Interviewer: The target is a DUF2283 domain-containing protein: MRIKLDPESNALHIRFAERPIVESEEVTKGLILDFDDQGRVVGLEILNVSEQFSPEDLQSIQEERPSFNKQD

The starting antibody Fv, numbered sequentially along each chain, is: VH: QVQLQQSGPELVRPGVSVKISCKGSGHTFTFGLSHWVRQSHVKSLEWIGVILHLIGLKNYNQRFKGKATMTVDKSSSTAYLELARLTSEDSAIYYCSRFVFGYREYEDYWGQGTTLTVSS VL: DIMLTQSPLSLPVSLGDQASISCRSSQGLDSSGGNIFLEWYLQKPGQSPKLLIYKNSNRASGVPDRFSGSGSGTDFILKISRVEAEDLGVYYCFQSDIFPYTFGGGTKLEIK

Designer: All structures and outcomes here are computed predictions, with no binding measured.

Interviewer: What do heavy F99K and Y103P do in CDR-H3? Phe99 has no steady target contact, while Tyr103 rests on target Gly39.

Designer: The variant is predicted to bind more tightly and becomes the current lead. Pro103 meets target Phe35 as well as Gly39, and heavy Arg104 gains a backbone hydrogen bond to target Glu25. Proline may steady the loop, though Lys99 could contribute without touching the target.

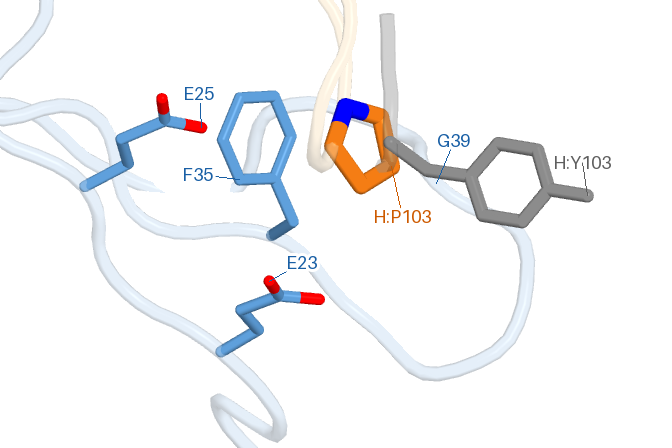
Heavy Y103P near target Phe35 and Gly39, with old side chains gray, new ones orange and target residues blue. Each close-up shows one of several predicted models, with close polar atoms joined by dashes; the text goes by what most predictions agree on, which may be fewer bonds.

Interviewer: What about heavy F31M in CDR-H1, heavy P103L and light F37Q in CDR-L1? On the target, Phe31 touches Phe16 and Val41, Pro103 touches Phe35 and Gly39, and Phe37 covers Glu26, Thr28 and Lys29.

Designer: Predicted binding is far weaker. Both heavy replacements keep their partners, while Gln37 hydrogen-bonds to target Thr28 but leaves Glu26. Flexible side chains may fit less snugly than the rings they replace.

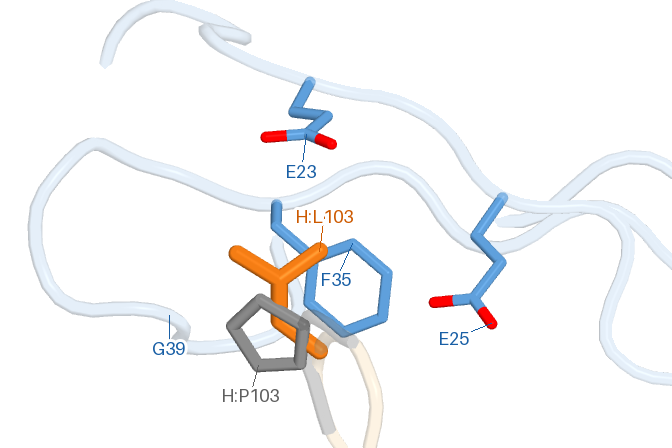
Heavy P103L beside target Glu23, Phe35 and Gly39.

Interviewer: And heavy F101Y with light D30L? Phe101, in CDR-H3, lies against target Val27, Thr28 and Leu33; Asp30, in CDR-L1, forms a salt bridge with target Lys29.

Designer: The pair is predicted to impair binding. Tyr101 loses Thr28, and Leu30 only grazes Lys29. Losing the charge pair is a plausible cost, as is bringing a hydroxyl to a largely nonpolar patch.

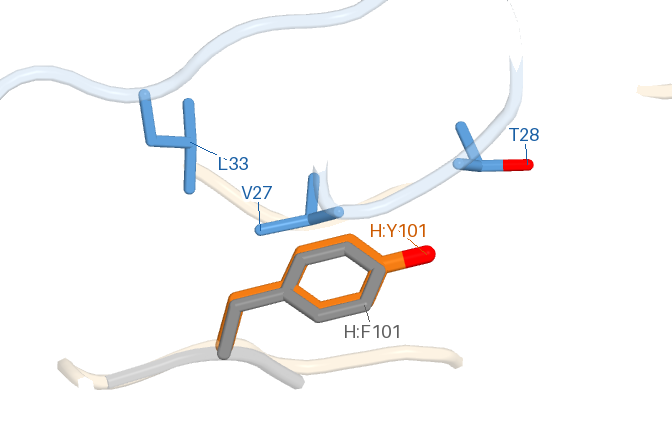
Heavy F101Y with target Val27, Thr28 and Leu33.

Interviewer: Suppose heavy F101Y comes with G102R and Y106P in the same loop? Gly102 brushes target Glu25 and Phe35, and Tyr106 brushes target Val27.

Designer: This variant is predicted to bind more weakly. Tyr101 again misses Thr28, Arg102 finds no salt bridge, and Pro106 has no steady contact. Removing a glycine and adding a proline may restrict the loop unhelpfully.

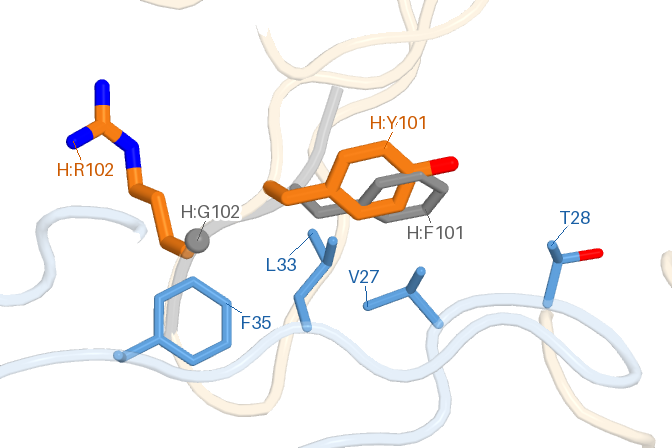
Heavy F101Y and G102R near target Val27, Thr28, Leu33 and Phe35.

Interviewer: How do heavy K58F and P103Q fare? Lys58, in CDR-H2, skims target Gln52, Phe53 and Asp57, while Pro103 sits on target Phe35 and Gly39.

Designer: They are predicted to be damaging, and the pose shifts. Phe58 adds no firm contact. Gln103 makes a backbone hydrogen bond with Gly39, but heavy Arg104 loses its bond to target Glu25, perhaps because proline was holding the loop in place.

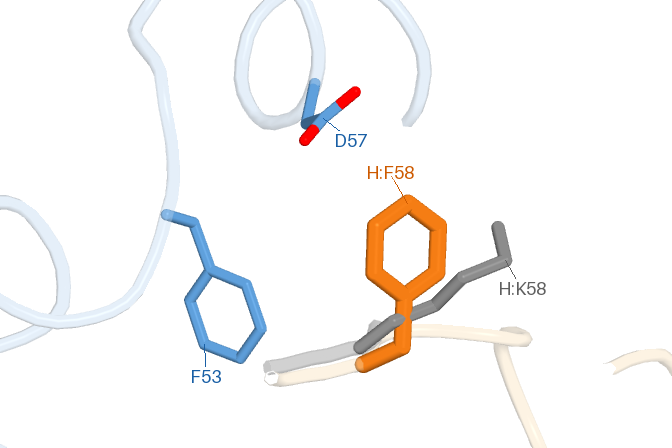
Heavy K58F beside target Phe53 and Asp57.

Interviewer: What if heavy P103D and light D30G replace that proline and the aspartate paired with target Lys29?

Designer: Weaker binding is predicted. Asp103 bonds to target Gly39 through its backbone but no longer packs against Phe35, and Gly30 cannot make the salt bridge. One new hydrogen bond apparently does not repay those losses.

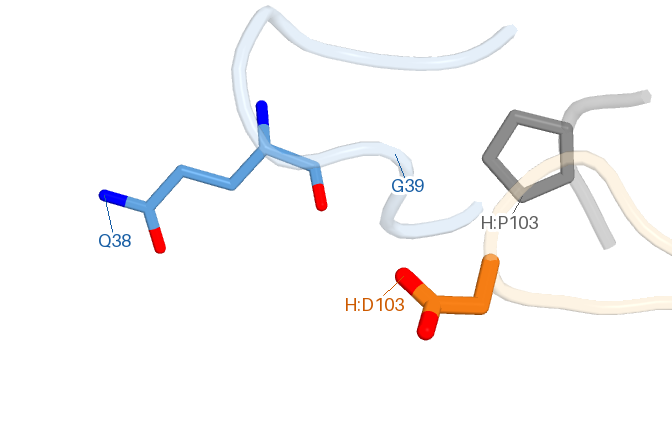
Heavy P103D near target Gln38 and Gly39, with the old binder overlaid on the new pose.

Interviewer: What of heavy L52I, L54E and K58A, all in CDR-H2? Leu52 contacts target Ile46, Leu54 contacts target Phe16, and Lys58 skims target Gln52, Phe53 and Asp57.

Designer: Together they are predicted to improve binding, making this the current lead. Glu54 keeps Phe16, while Ile52 and Ala58 touch the target only lightly. Elsewhere, heavy Phe31 gains target Leu31, Leu33 and Leu44. The swaps may let that ring settle deeper among the nonpolar strand residues, but none can be credited alone.

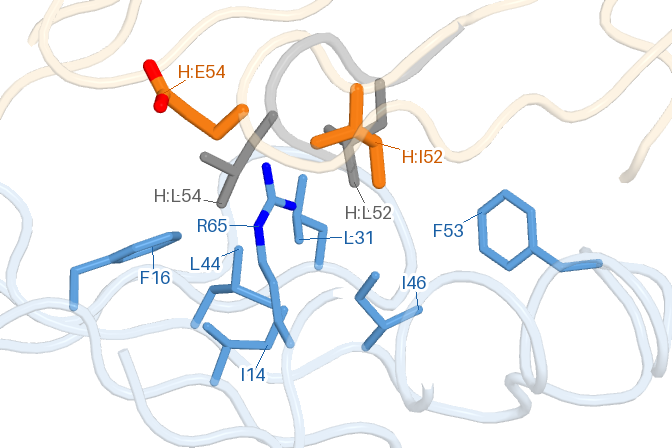
Heavy L54E and L52I near target Phe16, Leu44, Ile46 and Phe53.

Interviewer: On this lead, what happens with heavy F101Y, light D30L and light G33N? Phe101 still meets target Val27, Thr28 and Leu33, and Asp30 pairs with target Lys29. Gly33, in CDR-L1, has no steady partner.

Designer: The combination is predicted to impair binding. Asn33 hydrogen-bonds to target Glu26, but the Thr28 contact and Asp30's salt bridge disappear, which probably outweighs the gain.

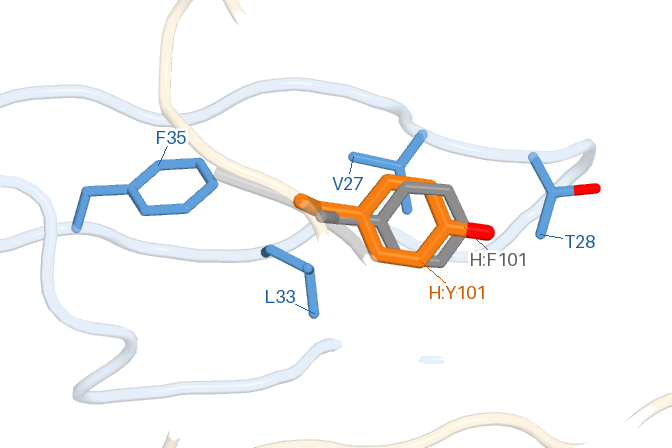
Heavy F101Y with target Val27, Thr28, Leu33 and Phe35.

Interviewer: Consider heavy L33F, light F37L and light F99W. Heavy Leu33, in CDR-H1, touches target Leu31; Phe37 spans target Glu26 through Lys29; and light Phe99, in CDR-L3, touches target Gln52.

Designer: That variant is predicted to bind far more weakly. Phe33 adds target Val27, but Leu37 keeps only Thr28 and Lys29, and Trp99 loses Gln52. Heavy Arg104 also loses its salt bridge to target Glu23. Leucine may be too small to cover the stretch that the ring did.

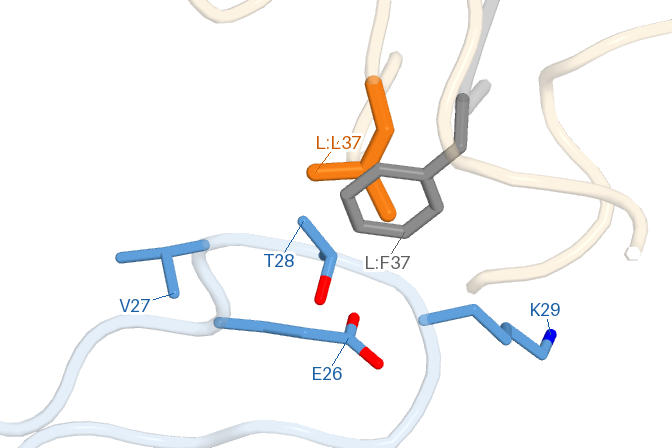
Light F37L against target Glu26 through Lys29.

Interviewer: And heavy L33I, heavy I52T and light F37I? The first two positions meet target Leu31 and, faintly, Ile46 and Phe53; the third covers that same Glu26 to Lys29 stretch.

Designer: These are predicted to be very damaging. No reliable binding arrangement emerges, so contacts cannot explain the result.

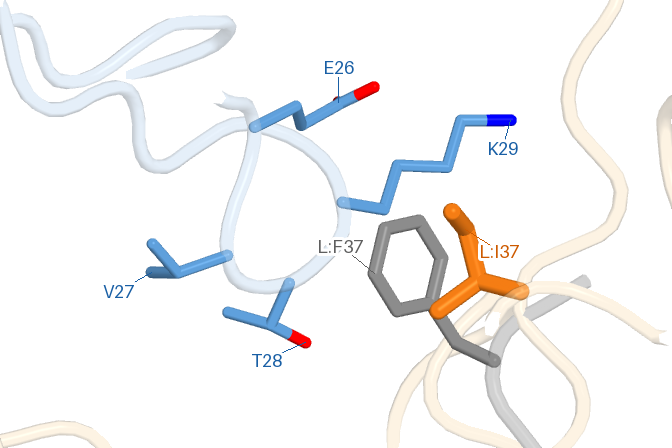
Light F37I with target Glu26 through Lys29.

Interviewer: What about heavy F31N and L33A? Phe31 now nestles among target Phe16, Leu31, Leu33, Val41 and Leu44, and heavy Leu33 also meets target Leu31.

Designer: Binding is predicted to be much weaker. Asn31 retains only Val41, and Ala33 has no steady contact. Small or polar side chains probably leave this hydrophobic cluster unfilled.

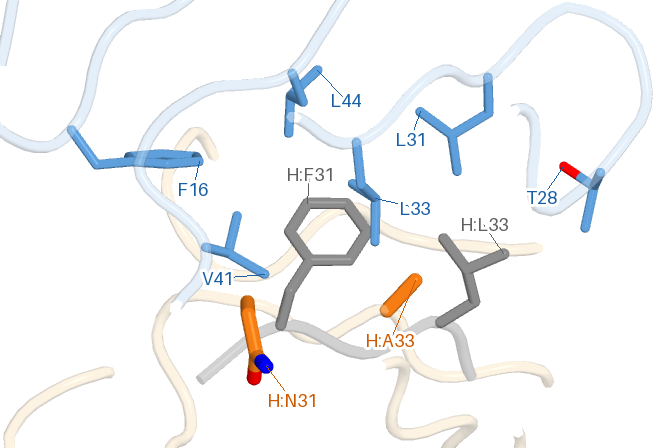
Heavy F31N and L33A near target Phe16, Leu31, Leu33, Val41 and Leu44.

Interviewer: How about heavy E54N, N59E and G102A? Glu54 touches target Phe16; Asn59, also in CDR-H2, touches target Gln52 and Phe53; and Gly102 brushes target Glu25 and Phe35.

Designer: The prediction is for weaker binding. Asn54 keeps Phe16 and Ala102 stays peripheral, but Glu59 loses Phe53. A charge may be unwelcome beside that ring, although the contact changes are too modest to settle the cause.

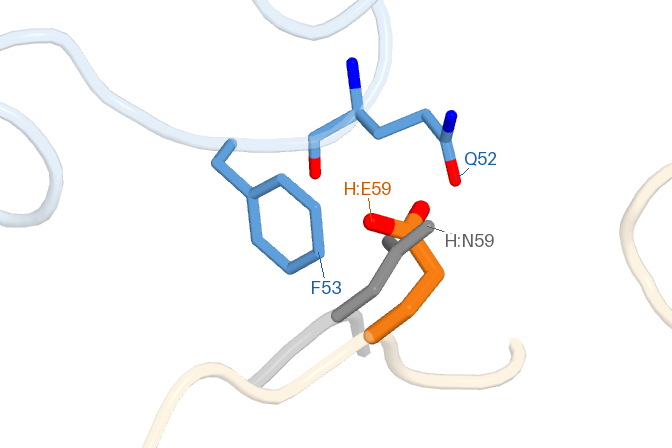
Heavy N59E beside target Gln52 and Phe53.

Interviewer: What follows from heavy F31Y, G102W and P103N? They replace the ring in the hydrophobic cluster, the glycine near target Glu25, and the proline on target Phe35 and Gly39.

Designer: They are predicted to impair binding severely. None of the new residues holds a steady target contact. A hydroxyl in the cluster, tryptophan's bulk or the loss of proline could each be responsible.

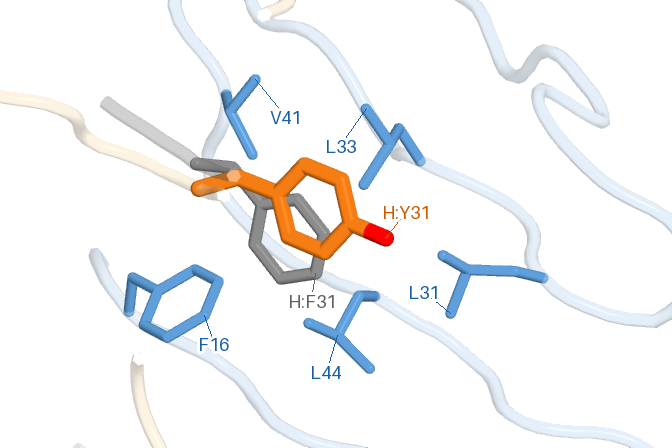
Heavy F31Y with target Phe16, Leu31, Leu33, Val41 and Leu44.

Interviewer: Take heavy A58I with light F37S. Ala58 skims target Gln52, Phe53 and Asp57, and Phe37 lies along target Glu26 through Lys29.

Designer: This pair is predicted to bind more weakly. Ile58 remains marginal, and Ser37 trades the ring's packing for a hydrogen bond to the Lys29 backbone. Broad coverage seems more valuable here than a polar bond.

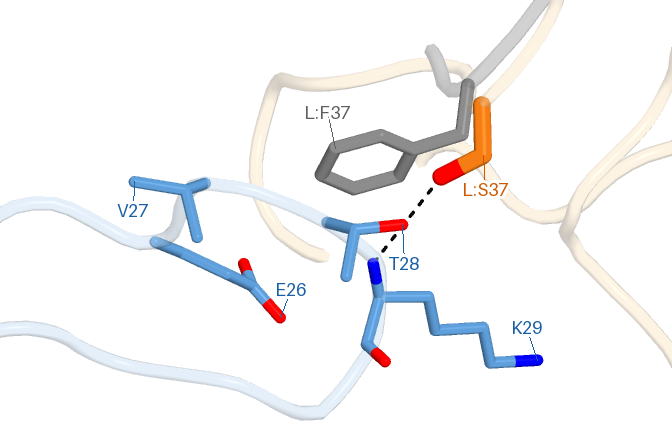
Light F37S beside target Glu26 through Lys29.

Interviewer: And heavy L57F with G102L? Leu57, in CDR-H2, contacts target Phe53, Asp57 and Ile61, while Gly102 brushes target Glu25 and Phe35.

Designer: The swaps are predicted to be damaging. Phe57 keeps Phe53 and reaches Ile46, but leaves the helix residues Asp57 and Ile61. Leu102 gains little. Leucine's shape at heavy 57 may suit that helix better.

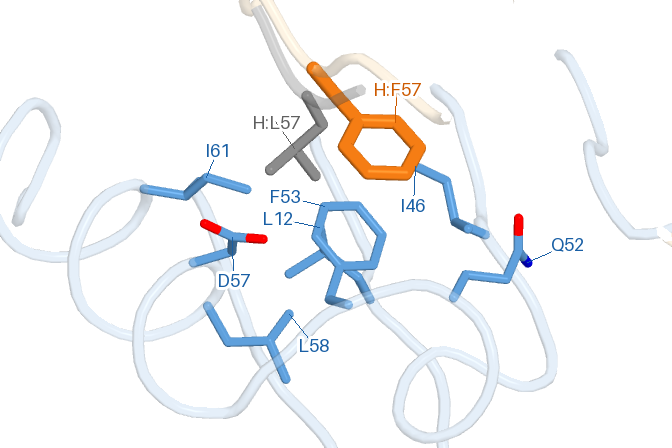
Heavy L57F near target Ile46, Phe53, Asp57 and Ile61.

Interviewer: What about heavy F31L, heavy G102R and light D97G? Phe31 fills the cluster, Gly102 lies near target Glu25 and Phe35, and Asp97, in CDR-L3, forms another salt bridge with target Lys29.

Designer: Predicted binding weakens. Leu31 keeps target Phe16, Leu33 and Leu44 but loses target Leu31 and Val41. Arg102 makes only glancing contacts, and Gly97 gives up the salt bridge. Reduced packing and the lost charge pair probably both matter.

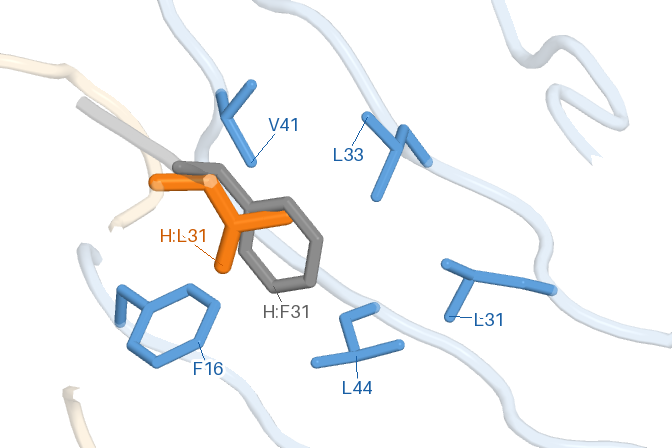
Heavy F31L among target Phe16, Leu31, Leu33, Val41 and Leu44.

Interviewer: Which design is best overall?

Designer: The one carrying heavy L52I, L54E, K58A, F99K and Y103P, with the light chain unchanged. It has a confidently modelled interface and is predicted to bind far more tightly than the start: VH: QVQLQQSGPELVRPGVSVKISCKGSGHTFTFGLSHWVRQSHVKSLEWIGVIIHEIGLANYNQRFKGKATMTVDKSSSTAYLELARLTSEDSAIYYCSRKVFGPREYEDYWGQGTTLTVSS VL: DIMLTQSPLSLPVSLGDQASISCRSSQGLDSSGGNIFLEWYLQKPGQSPKLLIYKNSNRASGVPDRFSGSGSGTDFILKISRVEAEDLGVYYCFQSDIFPYTFGGGTKLEIK

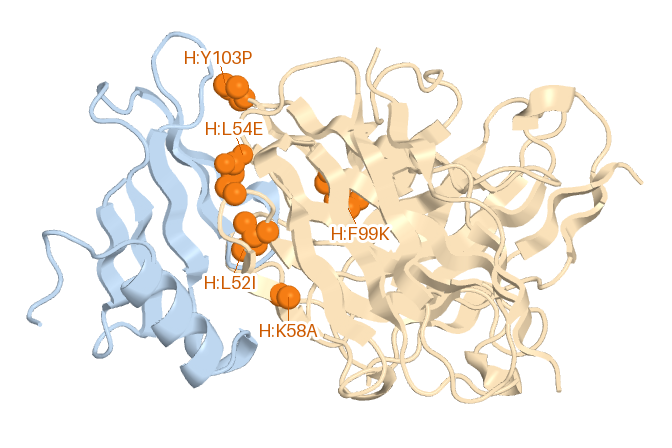
The final complex, with the target pale blue, the binder pale orange and changed side chains as orange spheres.

Interviewer: So what does this target want from a binder?

Designer: The predictions favor phenylalanine at heavy 31 for the target's hydrophobic cluster, at heavy 101 against target Val27, Thr28 and Leu33, and at light 37 along target Glu26 through Lys29. Heavy Leu33, Ile55 and Leu57 extend the nonpolar contact, and heavy Gly102 and Pro103 appear to suit the loop near target Phe35.

Around that core, they favor complementary charges: light Asp30 and Asp97 for target Lys29, heavy Arg104 for target Glu23, and light Lys55 for target Glu25.

Since swaps always come in groups, individual preferences remain inferences. The patterns to avoid are shrinking those phenylalanines or making them polar, enlarging heavy 102, replacing the proline, and giving up packing or salt bridges for an isolated hydrogen bond.